# Designing a nanobody against a MerR family regulator

The target is a MerR family DNA-binding transcriptional regulator from Bacillales, possibly only one domain of it. The site considered here poses an awkward chemical problem. It is built mostly from helices and lined largely with alanines, whose small side chains give a binder little to grip. Among them lie a few polar or acidic side chains and some flexible, greasy methionines. A binder must fit closely against this shallow surface while satisfying the polar groups it covers.

Every structure and every effect on binding described here is computed, not measured in a laboratory.

Target sequence: MKKDLTIKKAAAALGVHQDTVKYWEEQKLIPPARRNPGNGYRIYNIAEIREIAKSRGICANELESALAMM

Starting nanobody sequence: EVQLVESGGGLVQPGGSLRLSCAASGGDSNVYEMGWFRQAPGKEREFVAAIRVSDDYTAYADSVKGRFTISADNSKNTAYLQMNSLKPEDTAVYYCAKLRGGLPRDWGQGTLVTVSS

Co-folded model of the target and the binder:
Amino acid sequence: MKKDLTIKKAAAALGVHQDTVKYWEEQKLIPPARRNPGNGYRIYNIAEIREIAKSRGICANELESALAMM
Amino acid sequence: EVQLVESGGGLVQPGGSLRLSCAASGGDSNVYEMGWFRQAPGKEREFVAAIRVSDDYTAYADSVKGRFTISADNSKNTAYLQMNSLKPEDTAVYYCAKLRGGLPRDWGQGTLVTVSS
């Protein structure tokens, strides 16, 4: 089952700090995140995290182990 | 610097079992967060299983769930992969890795598992 992840969890799976993900968004290196309609926080699904990893040169196969351990 | 050495690979018939070991030695040699990956000929390396000892959490790739079991023994600095009901598609070089936050940081050399009649 797919679920939405917080920026903290998405960043952890990508092997970076959440401030790095915010920086990438601010610099338009990745698309703006979807927002939780209830609280406005950034949310990511697995597909979105995989696309971020691809655009930033992060190994997709190693990403899978990180996502599985969440 | 940690060193990881896999063992236990070999040739096995379909339906058979093997147990792989991953012995950690050297610097930071605990096995508190470990993973197994595999690479079949002509394919990319793929995640197989991972364990985090702190909360007894395990995760498996869908293709191995119910057949493979990862475990760790920190008194021996060794992680294990019990592989049951082996299939020809499980044929691969199996690598262990020491993980941080689910991401591999250190790798073993690999051990070959061949499942063939």

Residues are counted sequentially along each chain, not by an antibody numbering scheme. The binder's loops are called CDRs, and the rest of it is framework. The starting nanobody is the first working design, and the model cannot place it on the target with confidence, so its contacts are unknown.

## G102L

Here G102L is examined. It gives a bare glycine in the binder's CDR3 a bulky, greasy side chain. What G102 touches in the working design is unsettled.

Binding to the target is predicted to be diminished by the replacement, so G102 stays. L102 has no reliable placement either, and the contacts cannot explain the result.

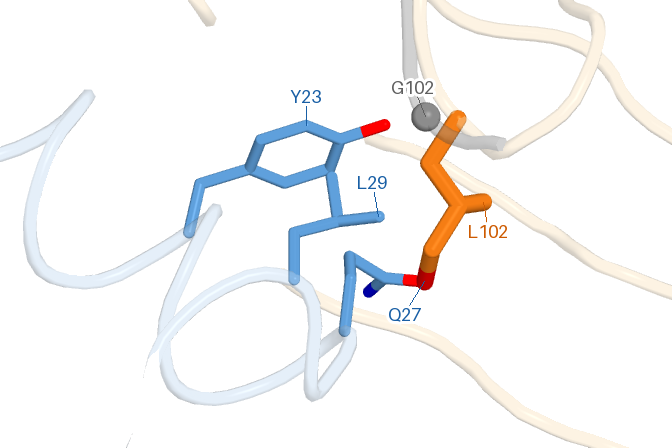
G102L in close-up, with the old side chain gray, the new one orange and target residues Y23, Q27 and L29 blue; the old binder is laid onto the new pose. Only one of the repeated predictions is pictured each time, with dashes for its possible hydrogen bonds; some don't hold up in repeat predictions, and the text doesn't count them.

## P104S

P104 also sits in CDR3. P104S exchanges a rigid, nonpolar ring for a small, polar side chain. The old proline's contacts are still undefined.

After P104S, the binder is predicted to bind more loosely, and the working design is unchanged. Serine's contacts are just as uncertain. Losing proline's stiffness may matter, but no trustworthy pose shows it.

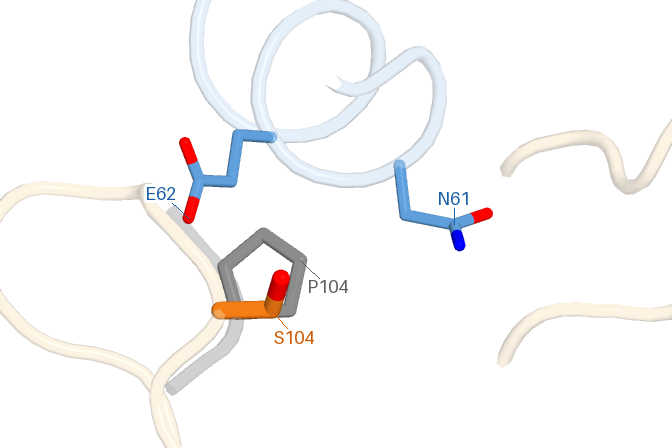
P104S beside target residues N61 and E62, with the old binder laid onto the new pose.

## Y57A

Y57 lies in CDR2. Y57A removes its large aromatic ring and hydroxyl group, leaving a single methyl group. No dependable contact is known for the tyrosine.

When you put Y57A into the binder, predicted affinity for the target falls, and Y57 is kept. The new pose is also unreliable. One plausible inference is that this position needs more than a methyl group can offer.

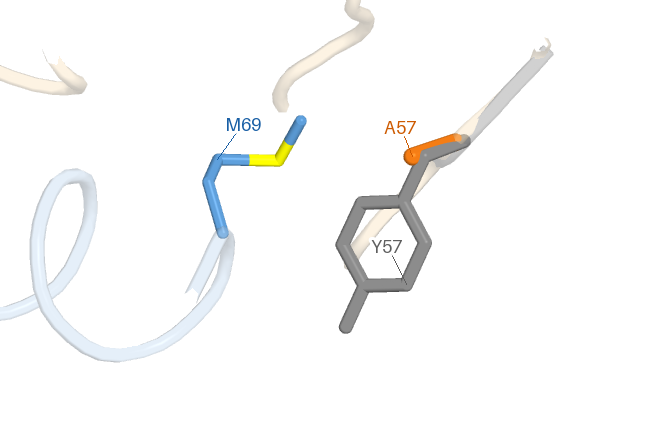
Y57A beside target residue M69, with the old binder laid onto the new pose.

## A59G and G101A

This variant carries two replacements. A59G strips the methyl group from a CDR2 residue, while G101A adds one in CDR3. Neither old residue has an established contact.

So, the A59G and G101A variant versus the working design: the variant is predicted to bind weaker, and neither change is carried forward. The contacts remain unresolved. Because the replacements come together, the loss cannot be assigned to either one.

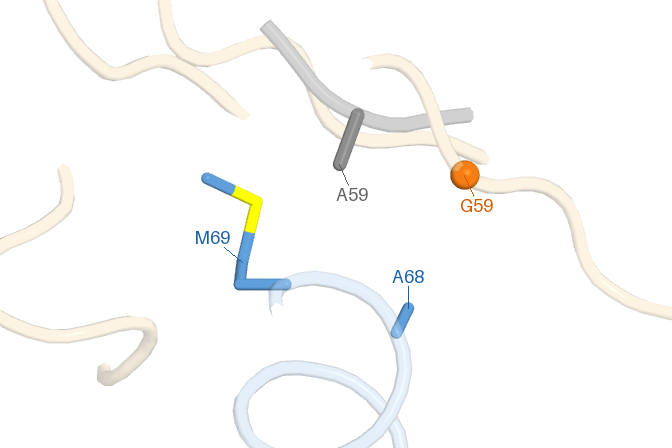
The A59G replacement beside target residues A68 and M69.

## A59M

A59M returns to the same CDR2 position, this time alone, and swaps the small alanine for a long, flexible, greasy side chain. The alanine's surroundings are still uncertain.

The predicted outcome of A59M is a loss of binding to the target, so A59 remains. The methionine has no credible placement. Its extra size may be hard to accommodate, though the model offers no clear view of a clash.

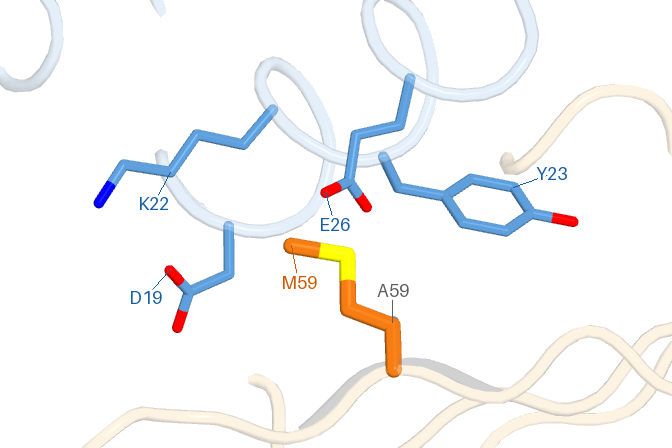
A59M beside target residues D19, K22, Y23 and E26, with the old binder laid onto the new pose.

## R52I

R52 is another CDR2 residue. R52I replaces a long, positively charged side chain with a shorter, nonpolar one. The arginine's partners, if any, are not yet defined.

Relative to the working design, R52I is predicted to weaken the association with the target, and R52 stays. Isoleucine cannot supply arginine's charge or hydrogen bonds, which may account for the loss, but the uncertain pose cannot confirm it.

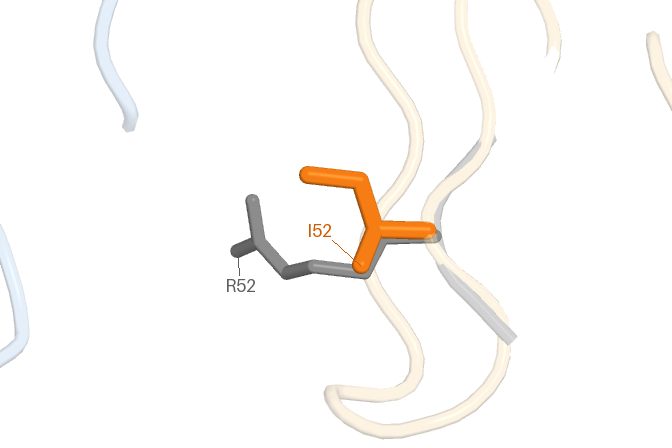
R52I in close-up, with no target residue near enough to be drawn.

## Y57H

Here Y57H is examined. It puts a smaller aromatic ring, also able to hydrogen-bond, at the CDR2 position where alanine was tried. The working design still has no dependable contacts at Y57.

Binding to the target is predicted to be greatly enhanced by the replacement, and H57 joins the working design. The model now has a confident pose: the side chain of H57 hydrogen-bonds to the backbone of the target's A68 and rests against M69. Histidine's mix of polarity and aromatic surface likely suits this spot. That is consistent with alanine's poorer showing, though it doesn't fully explain why tyrosine, also polar and aromatic, does less well.

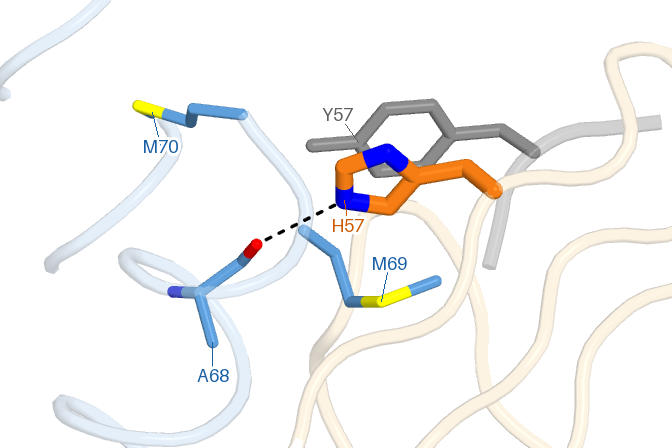
Y57H beside target residues A68, M69 and M70.

## A50G

A50 sits at the start of the CDR2 region. In the working design its methyl group lies against the target's M69, and A50G removes that group.

After A50G, the binder is predicted to bind tighter, a clear but not dramatic gain, and G50 is carried forward. Yet G50 makes only slight contact with M69, and the binder's R52 loses its packing there too. The listed contacts therefore do not explain the improvement.

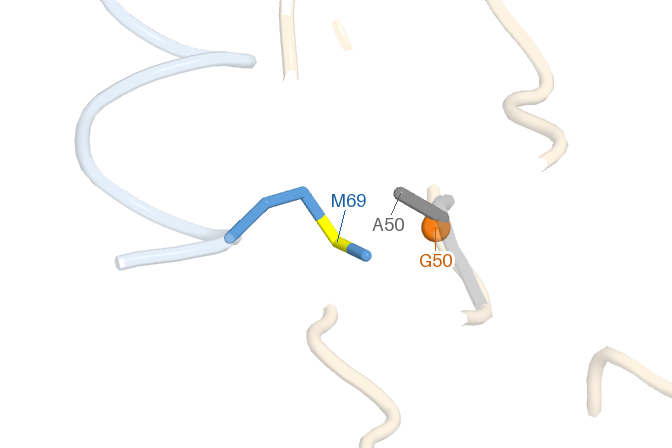
A50G beside target residue M69.

## I51V

Next to G50, I51 only grazes the target's M69. I51V trims the side chain slightly but keeps it branched and greasy.

When you put I51V into the binder, predicted affinity for the target roughly holds, so there is no reason to adopt it. V51 grazes M69 in the same way. A small change in size at a marginal contact would be expected to matter little.

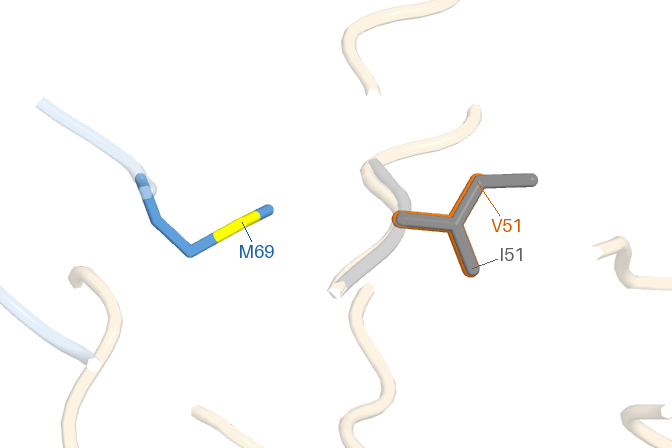
I51V beside target residue M69.

## G102N

With a confident pose in hand, G102 can be seen at work. Its backbone hydrogen-bonds to the target's S65 and pairs with the backbone of A66. G102N adds a polar side chain.

So, the G102N variant versus the working design: the variant is predicted to bind much weaker, and G102 stays. Both backbone links survive, N102 packs against A66 and M69, and the binder's L99 also reaches M69. However, the hydrogen bond from R45's backbone to N61 is lost. Perhaps the added side chain disturbs the fit nearby; extra contacts do not guarantee a better prediction.

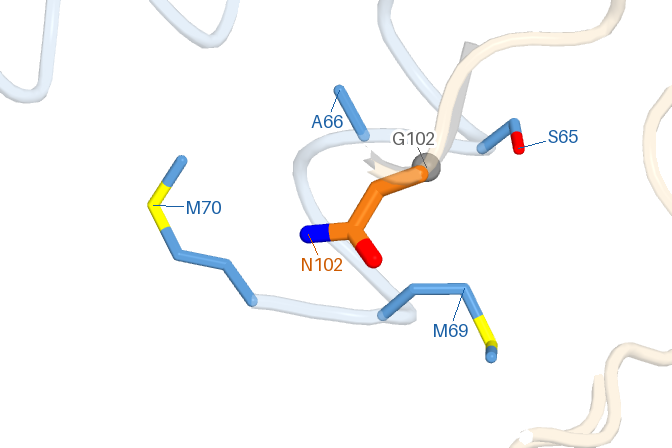
G102N beside target residues S65, A66, M69 and M70.

## G102R

G102R tests a much longer, positively charged side chain at the same place. The old glycine makes the same backbone links to S65 and A66.

The outcome of G102R is a large predicted loss of binding to the target, and the working design stands. The model no longer gives a pose to trust, so the fate of those links is unknown. The likeliest inference is that arginine is too bulky here.

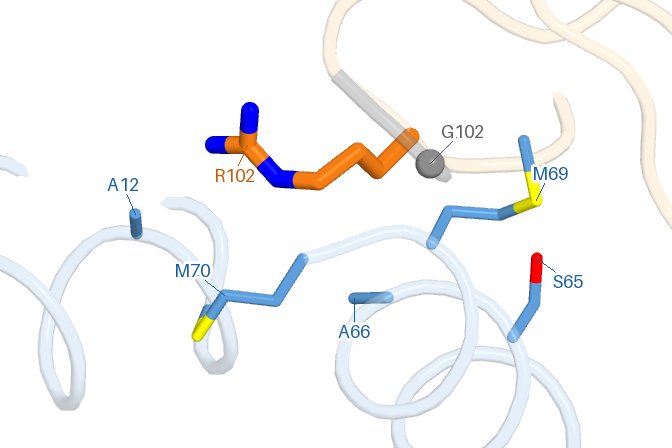
G102R beside target residues A12, S65, A66, M69 and M70.

## P104K

In the working design, P104 packs against the target's E62. P104K replaces the compact ring with a long, flexible side chain whose positive charge is opposite to that of the acid.

Relative to the working design, P104K is predicted to weaken the association with the target severely, and P104 is retained. Confidence in the pose disappears, leaving no dependable contact for K104. Opposite charge apparently does not make up for the loss of proline's compact shape in this model.

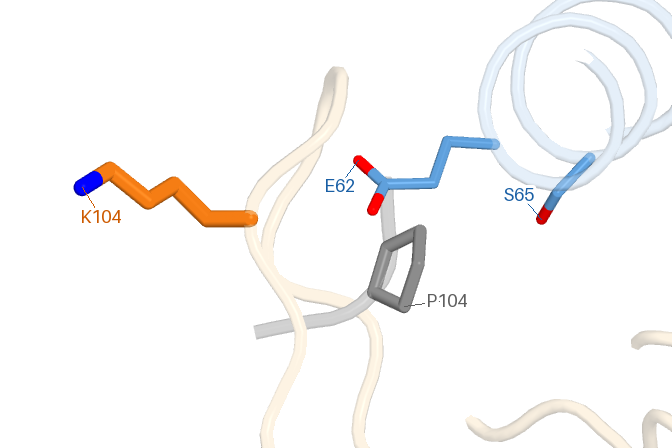
P104K beside target residues E62 and S65, with the variant laid onto the earlier design's pose.

## G101S

Here G101S is examined. It gives another CDR3 glycine a small, polar side chain. G101 makes only fleeting contact with the target's A66.

Binding to the target is predicted to be essentially unaffected by the replacement, which is not carried forward. S101 touches A66 just as lightly, so a small side chain seems to be tolerated at this edge of the interface.

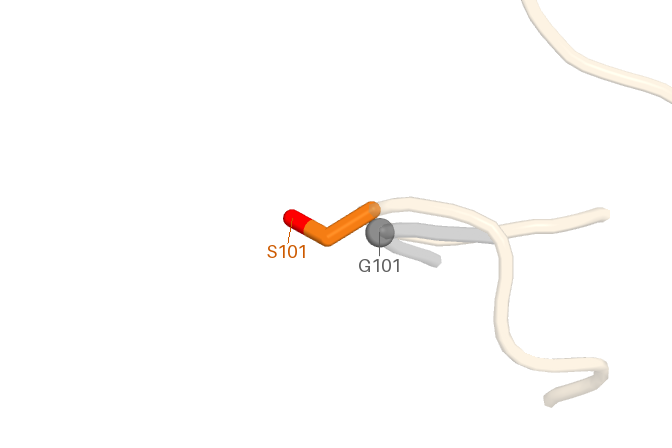
G101S in close-up, with no target residue near enough to be drawn.

## G101R and L103H

This variant makes two CDR3 replacements. G101R adds a long, charged side chain where G101 just brushes A66. L103H exchanges a greasy side chain, packed against E62 and A66, for a polar aromatic one.

After G101R and L103H, the binder is predicted to bind tighter, by a clear margin, and both changes enter the working design. R101 has no steady partner on the target. The side chain of H103 hydrogen-bonds to the backbone of A12 and keeps the packing on A66, though contact with E62 is gone. The new hydrogen bond may help, but the pair was tested only together, so the credit cannot be divided.

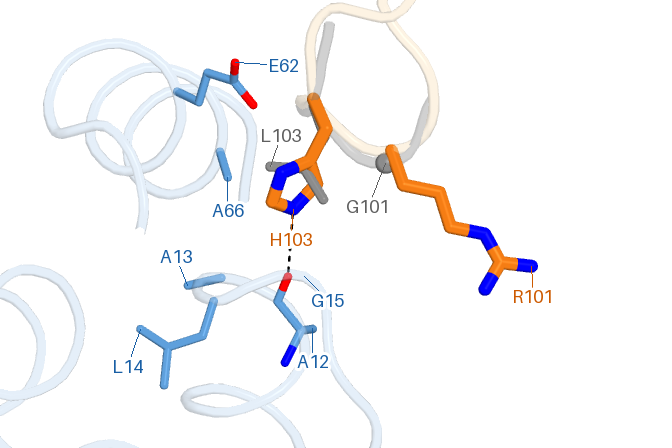
L103H and G101R beside target residues A12, A13, L14, G15, E62 and A66.

## G50P

G50P puts a rigid ring at the CDR2 position now held by glycine, which only skims the target's M69.

When you put G50P into the binder, predicted affinity for the target falls sharply, and G50 is kept. P50 does pack on M69, while F47, R52 and H103 gain packing on E64, M69 and G15 respectively. Against this, G102 loses its backbone pairing with A66. Proline's rigidity may force the binder into a poorer overall fit.

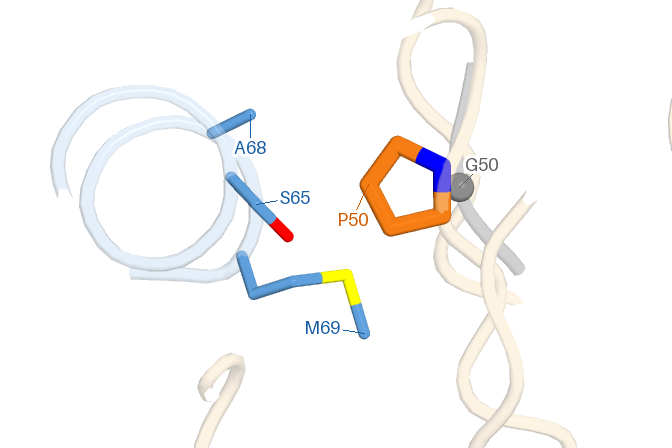
G50P beside target residues S65, A68 and M69.

## A59Y

In the working design, A59 packs its small methyl group against the target's A68. A59Y substitutes a large aromatic side chain.

So, the A59Y variant versus the working design: the variant is predicted to bind far weaker, and A59 stays. The binder can no longer be placed with confidence. Tyrosine is probably too big for a position where alanine meets alanine.

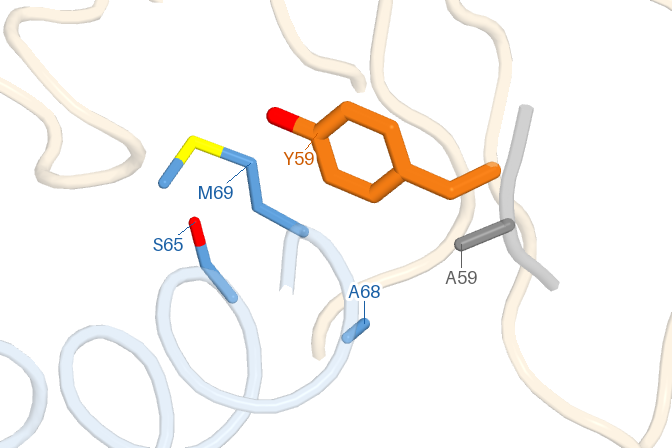
A59Y beside target residues S65, A68 and M69.

## The final design

The best design overall carries A50G, Y57H, G101R and L103H, and is predicted to bind far better than the starting nanobody.

Final nanobody sequence: EVQLVESGGGLVQPGGSLRLSCAASGGDSNVYEMGWFRQAPGKEREFVAGIRVSDDHTAYADSVKGRFTISADNSKNTAYLQMNSLKPEDTAVYYCAKLRRGHPRDWGQGTLVTVSS

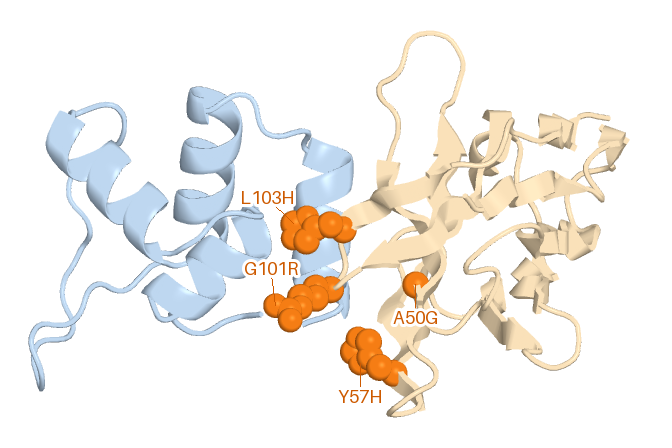
The whole final complex, with the target pale blue, the binder pale orange and the side chains that differ from the start shown as orange spheres.

## What this target wants from a binder

The predictions favor a close fit with well-placed polar groups over sheer bulk. In CDR2, position 57 favors histidine, whose side chain hydrogen-bonds to the backbone of A68 and packs on M69; tyrosine and alanine both fare worse. Position 59 favors alanine against A68. Methionine and tyrosine are poorer there, while glycine was tried only alongside another change. Position 52 favors arginine, which in the final model hydrogen-bonds to the backbone of M69. Position 50 favors glycine over alanine and especially over proline, though the contacts don't say why.

In CDR3, the predictions favor keeping glycine at 102, where its backbone links to S65 and A66; leucine, asparagine and arginine all lose out. They also favor proline at 104 against E62, since neither serine nor lysine replaces it well. Histidine at 103 offers a side-chain hydrogen bond to the backbone of A12, but its benefit is not separated from that of arginine at 101.

The framework contributes as well: F37 packs on N61 and S65, R45 on N61, and F47 on S65 and A68. None of these three was varied, so their importance is inferred from contacts alone.

Above all, the predictions advise against bulk at 59 and 102 and against proline at 50, and they give no reason to assume that extra packing or an opposite charge will help by itself.